The target is a DUF2187 domain-containing protein from Bacillales, and the sequence used here may be just one domain of it. The site is made of strands and adjoining loops, where exposed hydrophobic side chains lie among acidic ones.

Target sequence: MKNLFKMNSSVTIDEFVVIRITGPYTLLKLGPDYAAVRSGDHVIEATGEDLIVETLSEELAVFSFEAISTVSMKEVKDGQGAYDS

The starting binder is an antibody Fv: VH: EVQLVESGGGLVQPGGSLRLSCVASGLTFNYHLMSWVRQAPGKGLEWVSAIRRKSGYAYYSDSVKGRFTISRDSSMNTLYLQMDSLRVEDTAVYFCARSEPPPGKVTLLKGLEFNYWGQGTLVTVSS VL: QSVVTQPPSVSAAPGQKVTISCSGGSFNVGNGDVSWYQQLPGTAPKLLIYDNDERPSGIPDRFSGSKSGTSATLDITGLQTGDEADYYCGTWDSSLNAYVFGGGTKLTVL

Structure prediction before any mutation:
């Protein structure tokens, strides 16, 4: 059966400190206070205090911060280059 | 260096409530999680709940979800466990435990361990 | 019963070796890093091994850990009567979103 029930990618923020990304993603950057992923045509970046990675599986990424400072989401165009470093 | 001392245990009837405290001394403020772990008499260890230091974001085992509430005070030196709707199967020694982050590295929850433990406080739930 | 299993008991004579197993699944022992805890009679648990095979300061090298697949092992060599205790493995379970301990193993030194 083809993906008739394929879930779209999603990003949620729980209790202002947990970022959950569902669907296929690529991990771009990860540090003690920073995470960046690509989900579809979007790059999601988060900065904050004292990141714990709860999950990094094929279609689920979960990041828990003590406090989130910024969250951004930017559309990237085909052909790459907007955020490859 | 770090000492954890639990208090608040006692005898309570089923359906009752109790609040446990855990006071930390010799603290560093650089920890991942504080947890409650319980051990029924003659039984093994069971993780109960954990809480983040500043945010207060909390995790619960399914066995206590909806009945127990973990919290900490604004100084973050005291951990609490509010236990409501107590059942006989909640009878146990309750330990508080602490996890500290690896220096300068990203912490993965899959690598969680408990570096420091208190000596426990006994909760008995019986008619 | 825990989703992570250990033998209920093991025994050996002083000076000998014992091996304690910790068997789980892909969402706990297979995915998570395994820790081991020693609980002497009447005391709180103590961290013995973390990150599958690392020893905290003060733990002698006759205690060692390893992991392969969904199974982890604690080896204790040169057994001493003071090693008589309960031993627990523990790891995060990403399916339950919870920490899980093994059922525990009572070590008797005969």
């Amino acid at each position: 059966m083809k993906n008739l029930f394929k879930m779209n990618s999603s990003v949620t923020i729980d209790e202002f400190v947990v970022i959950r990304i569902t669907g296929p993603y690529t991990l771009l950057k990860l540090g003690p206070d920073y995470a960046a992923v690509r989900s579809g045509d979007h790059v999601i970046e988060a900065t904050g205090e004292d990141l714990i990675v709860e999950t990094l599986s094929e279609e689920l990424a979960v990041f828990s911060f003590e406090a989130i400072s910024t969250v951004s989401m930017k559309e990237v165009k085909d052909g790459q280059g907007a955020y490859d470093s | 260096e770090v000492q954890l001392v639990e208090s608040g245990g006692g005898l309570v009837q089923p359906g009752g409530s109790l609040r446990l405290s855990c006071v930390a001394s010799g603290l560093t403020f650089n920890y991942h999680l504080m947890s409650w772990v319980r051990q029924a008499p003659g039984k093994g260890l069971e993780w109960v709940s954990a809480i983040r230091r500043k945010s207060g974001y909390a995790y619960y085992s399914d066995s206590v979800k909806g009945r127990f509430t973990i919290s900490r005070d604004s100084s973050m030196n005291t951990l609490y466990l509010q236990m409501d709707s107590l059942r006989v199967e909640d009878t146990a020694v309750y330990f508080c435990a602490r996890s500290e982050p690896p220096p300068g590295k990203v912490t993965l929850l899959k690598g969680l361990e408990f570096n420091y433990w208190g000596q426990g406080t006994l909760v008995t739930v019986s008619s | 019963q825990s989703v992570v299993t250990q033998p209920p008991s093991v025994s050996a004579a002083p000076g000998q070796k014992v091996t304690i197993s910790c068997s789980g699944g892909s969402f706990n022992v297979g995915n998570g890093d395994v820790s081991w805890y020693q609980q002497l009679p009447g005391t709180a648990p103590k961290l013995l091994i973390y990150d599958n095979d690392e020893r905290p300061s003060g733990i002698p090298d006759r205690f060692s850990g390893s992991k392969s697949g969904t199974s982890a092992t604690l080896d204790i060599t040169g057994l001493q009567t003071g090693d008589e205790a309960d031993y627990y493995c523990g790891t995060w379970d990403s399916s339950l979103n919870a920490y899980v301990f093994g059922g525990g193993t009572k070590l008797t030194v005969l």

Numbering runs sequentially along each chain rather than following an antibody scheme, and binder residues are marked VH or VL. All structures and effects on binding are computed estimates that have not been tested in the laboratory.

In the starting model, CDR-H2 faces target Glu49 and Glu66 and extends to Val17 and Val18. CDR-H3 lies along the target strand from Ile52 to Glu54, with VH Thr107 and Leu109 forming main-chain hydrogen bonds to target Val53. Each trial mutates the best design so far and is compared with it, and only improvements are carried forward.

Trial 1, VH L108K in CDR-H3, is predicted to weaken binding greatly. The leucine rests against target Val53, whereas the lysine variant cannot be placed reliably on the target. A charged group is probably costly to bury against this hydrophobic surface.

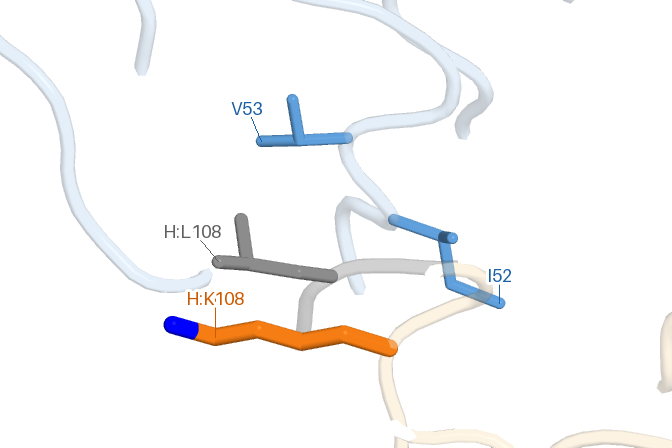
VH L108K laid onto the earlier design's pose, with the old side chain in gray, the new one in orange and target Ile52 and Val53 in blue. These views use one predicted model apiece and draw its polar contacts as dashes; the discussion ignores those that don't recur across predictions.

In trial 2, VH T107I leaves predicted binding about the same. Either side chain leans on target Ile52, and the main-chain hydrogen bond to target Val53 persists, suggesting that the threonine hydroxyl contributes little.

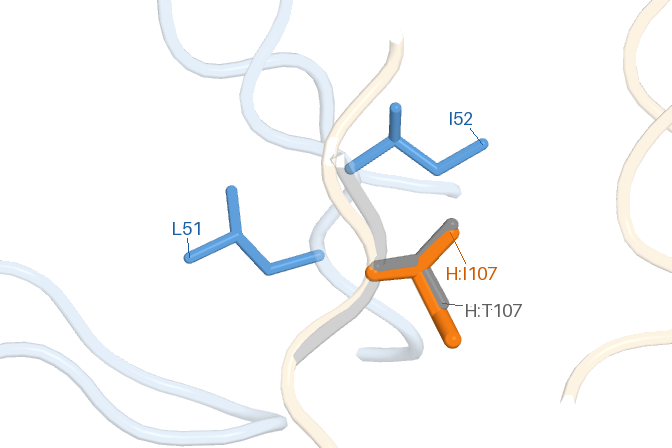
VH T107I beside target Leu51 and Ile52.

Trial 3 makes VH K54H in CDR-H2, and the variant is far less likely to bind, by the model. The lysine forms a salt bridge with target Glu49 and lies against target Glu66, to which its backbone also hydrogen-bonds. With histidine, no dependable binding arrangement emerges. Being shorter and mostly uncharged, histidine is likely a poor partner for these carboxylates.

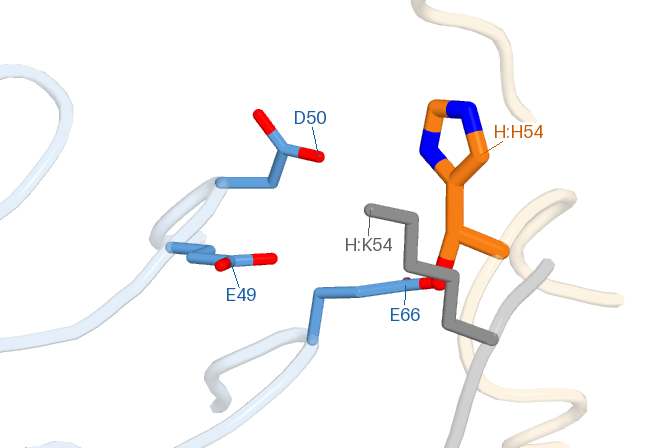
VH K54H with target Glu49, Asp50 and Glu66.

VH P101R, in trial 4, is predicted to boost binding. This CDR-H3 proline has no lasting contact with the target, while arginine reaches target Asp50 and forms a salt bridge. The gain plausibly comes from bringing a long, positive side chain to an acidic loop. The mutation is carried forward.

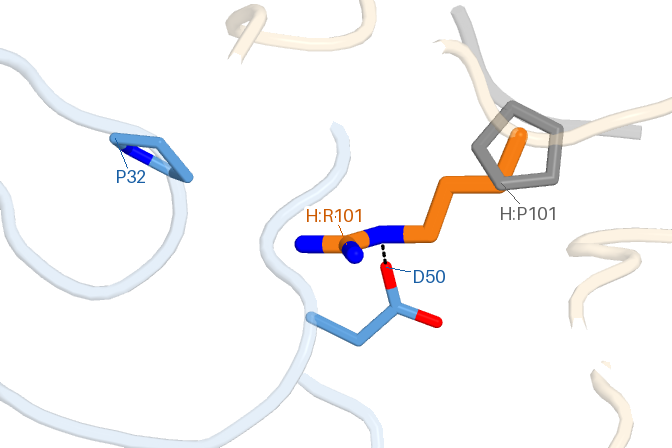
VH P101R near target Pro32 and Asp50.

Trial 5, VH L109I, makes little difference to predicted binding. Isoleucine sits against target Ile52 and Glu54 as leucine does and preserves the backbone pairing with target Val53. The position appears tolerant of this change in branching, and leucine stays.

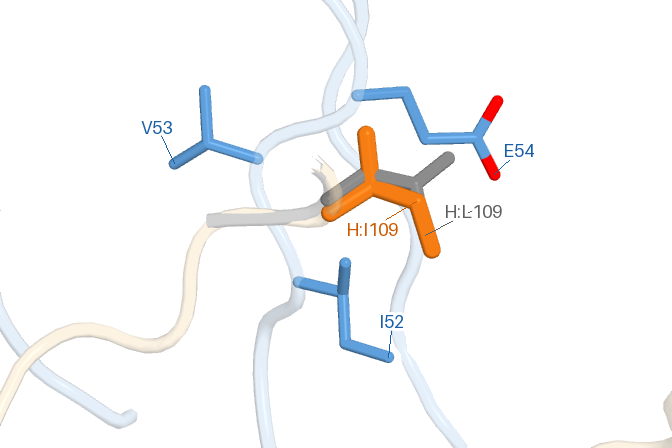
VH L109I along target Ile52, Val53 and Glu54.

In trial 6, VH Y57R in CDR-H2 is predicted to strengthen binding. Tyrosine lies across target Glu15, Val17 and Val18. Arginine retains the Val18 contact and forms salt bridges with target Glu15 and Glu54, which seem to outweigh the repulsion expected from nearby target Arg20. The best design so far now carries VH P101R/Y57R.

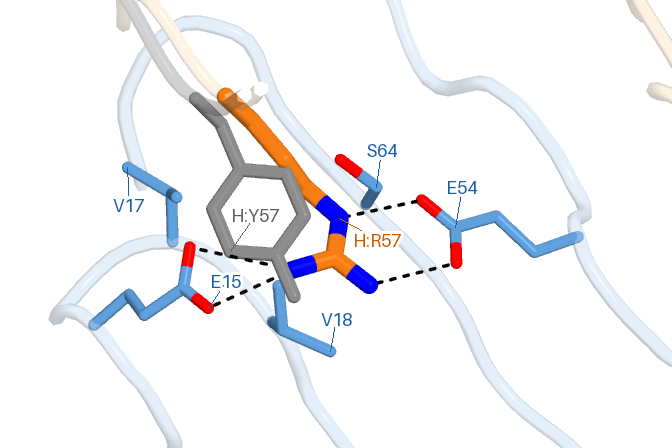
VH Y57R among target Glu15, Val17, Val18, Glu54 and Ser64.

Trial 7 introduces VH V106F in CDR-H3, which is predicted to diminish binding. Valine touches target Leu30 and Gly31, and phenylalanine reaches target Leu51 and Val53 as well. Elsewhere, VH Thr107 gains a main-chain hydrogen bond with target Leu51 but comes away from target Ile52, and VH Arg53 loses its salt bridge to target Glu49. Accommodating the ring may cost more than its added contacts return.

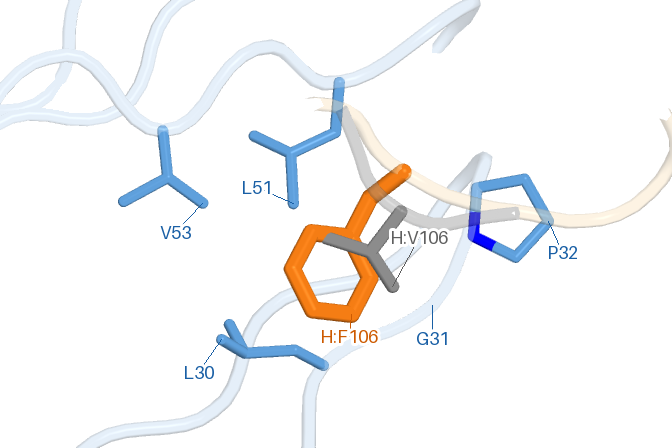
VH V106F with target Leu30, Gly31, Pro32, Leu51 and Val53.

With VH T107L in trial 8, the design is about as likely to bind as before, by the model. The backbone bond to target Val53 survives, but this position loses contact with target Ile52, as do VH His32 and Leu33. A new hydrogen bond from VH Arg101 to the backbone of target Leu51 may compensate. Threonine is retained.

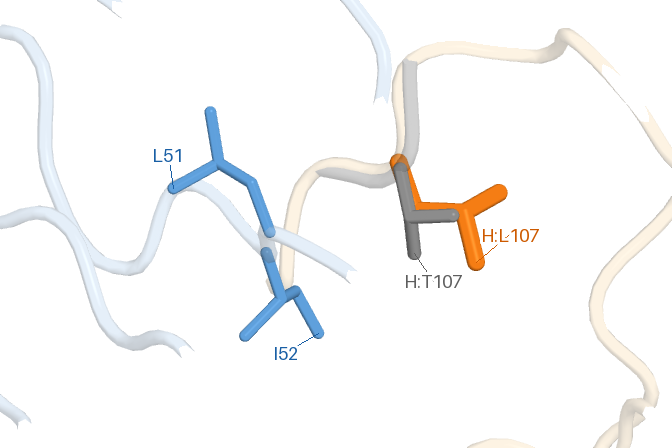
VH T107L next to target Leu51 and Ile52.

Trial 9, VL D33Y in CDR-L1, has no appreciable effect on predicted binding. Neither residue engages the target consistently, which probably explains the result, although VH Lys54 does gain contact with target Glu49. The mutation is not kept.

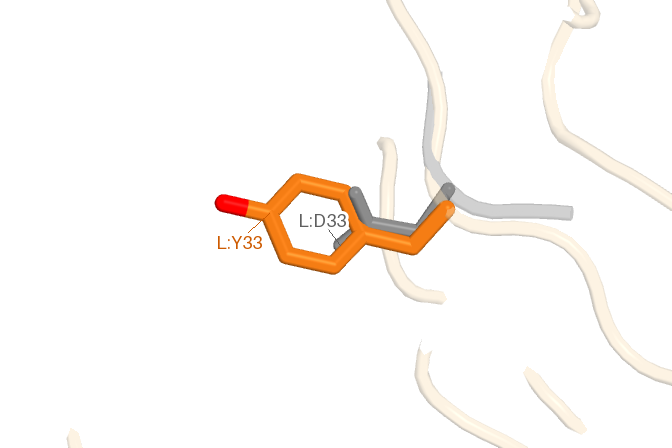
VL D33Y, with no target residue close enough to be drawn.

In trial 10, VH G104P in CDR-H3 is predicted to diminish binding sharply. Glycine only grazes target Pro32, and proline makes no stable contact. The telling changes may be farther away: VH Leu109 loses its backbone bond to target Val53 and VH Leu33 leaves target Ile52, though VH Arg57 settles against target Glu54. Glycine allows backbone angles that proline forbids, so the mutation likely distorts the loop where it meets the target strand.

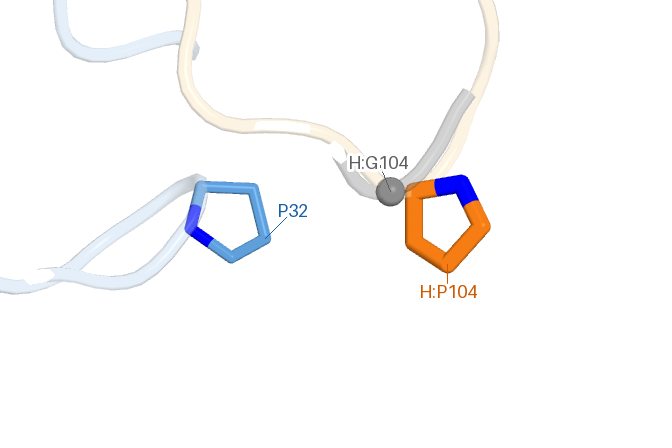
VH G104P near target Pro32.

VH R52Q, the CDR-H2 mutation of trial 11, is predicted to weaken binding. Arginine forms salt bridges with target Asp50 and Glu66 and hydrogen-bonds to the backbone of target Asp50 and Ser64. Glutamine loses these, keeping only the contact with target Ile52 and a hydrogen bond to the Ser64 side chain. VH Ser55 also loses a hydrogen bond to target Glu66 and VH Leu33 parts from target Ile52, while VH Arg101 gains a bond to the backbone of target Leu51. A shorter, neutral amide apparently cannot sustain the network built around arginine.

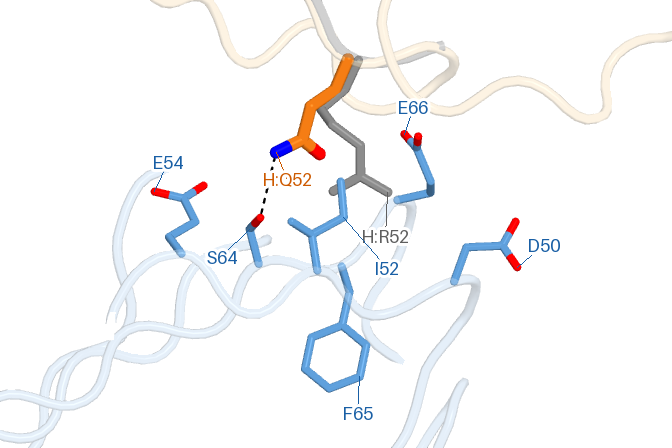
VH R52Q with target Asp50, Ile52, Ser64, Glu66 and their neighbors.

Trial 12, VH R57K, gives a design that is less likely to bind, by the model. Lysine still pairs with target Glu15 and touches target Val18, but the salt bridge to target Glu54 disappears, as does a hydrogen bond from VH Arg52 to target Ser64. Charge alone seems insufficient here, perhaps because arginine's broad guanidinium group spans the glutamates more readily than an amine can.

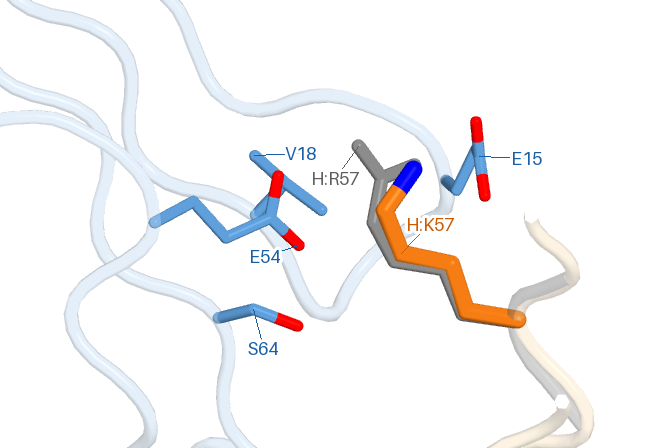
VH R57K among target Glu15, Val18, Glu54 and Ser64.

In trial 13, VH L109P is predicted to weaken binding severely. Proline touches target Val53 but gives up the main-chain hydrogen bond to it, along with leucine's contacts to target Ile52 and Glu54. The binder shifts, bringing VH His32 onto target Asp50 and VH Lys54 against target Glu49, while VH Leu33, Ser55 and Arg101 lose packing contacts. Proline has no backbone NH to donate, a likely reason why it disrupts a strand pairing that isoleucine preserves.

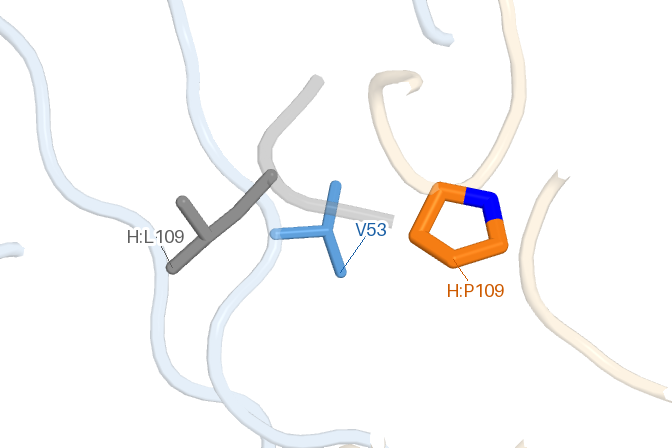
VH L109P and target Val53, with the old binder laid onto the new pose.

Trial 14 makes VH R57N, which is predicted to diminish binding. Asparagine only brushes target Val17, Val18 and Ser64, and the salt bridges to target Glu15 and Glu54 are gone. It appears to lack both the reach and the charge that suit this position.

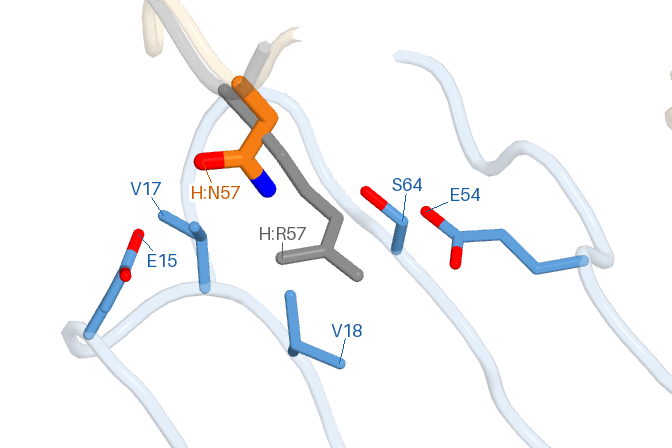
VH R57N with target Glu15, Val17, Val18, Glu54 and Ser64.

In trial 15, VH L108F is predicted to strengthen binding. Leucine contacts target Val53, while phenylalanine covers target Leu30 too. The larger nonpolar side chain probably buries more of this hydrophobic patch, a reading that also fits the poor result with lysine. The mutation is kept.

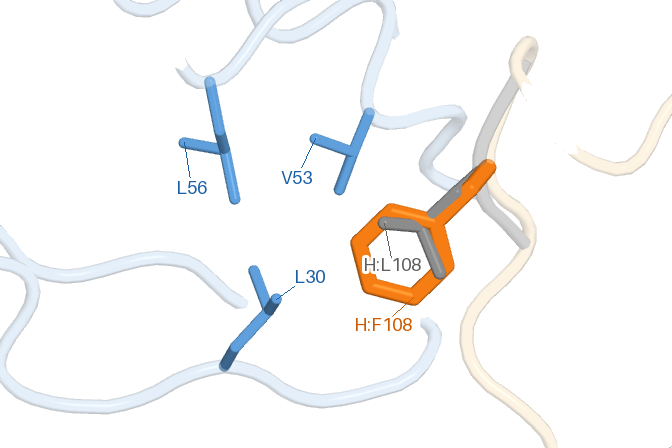
VH L108F beside target Leu30, Val53 and Leu56.

The best design overall is VH P101R/Y57R/L108F with VL unchanged. By the model, it is far more likely to bind than the starting Fv, and its interface is predicted with confidence.

Final sequence: VH: EVQLVESGGGLVQPGGSLRLSCVASGLTFNYHLMSWVRQAPGKGLEWVSAIRRKSGRAYYSDSVKGRFTISRDSSMNTLYLQMDSLRVEDTAVYFCARSERPPGKVTFLKGLEFNYWGQGTLVTVSS VL: QSVVTQPPSVSAAPGQKVTISCSGGSFNVGNGDVSWYQQLPGTAPKLLIYDNDERPSGIPDRFSGSKSGTSATLDITGLQTGDEADYYCGTWDSSLNAYVFGGGTKLTVL

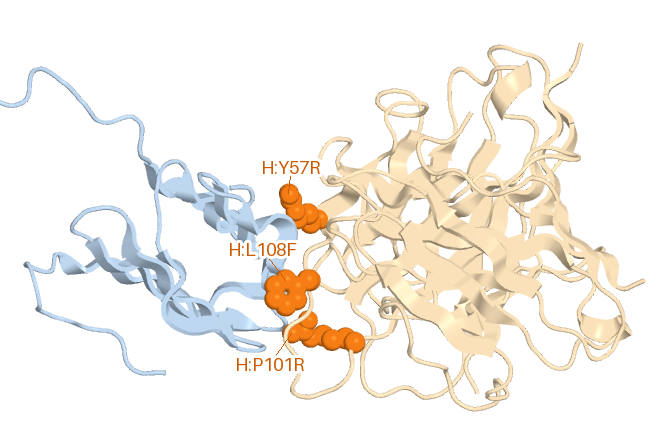
The final complex, with the target in pale blue, the binder in pale orange and the side chains of VH P101R/Y57R/L108F as orange spheres.

The predictions favor a binder that meets this target's acidic residues with long, positive side chains: VH Arg52 at target Glu66, VH Lys54 at target Glu49, VH Arg57 between target Glu15 and Glu54, and VH Arg101 at target Asp50. They also favor a CDR-H3 backbone paired with target Val53 through VH positions 107 and 109. Threonine, isoleucine or leucine serves at the former, and leucine or isoleucine at the latter. Between them, a large hydrophobic side chain such as VH Phe108 suits target Leu30 and Val53, while the preceding stretch does better with compact VH Val106 and flexible VH Gly104. In VH, the predictions argue against shorter, neutral replacements at positions 52, 54 and 57, lysine at 57 or 108, a bulky ring at 106, and proline at 104 or 109.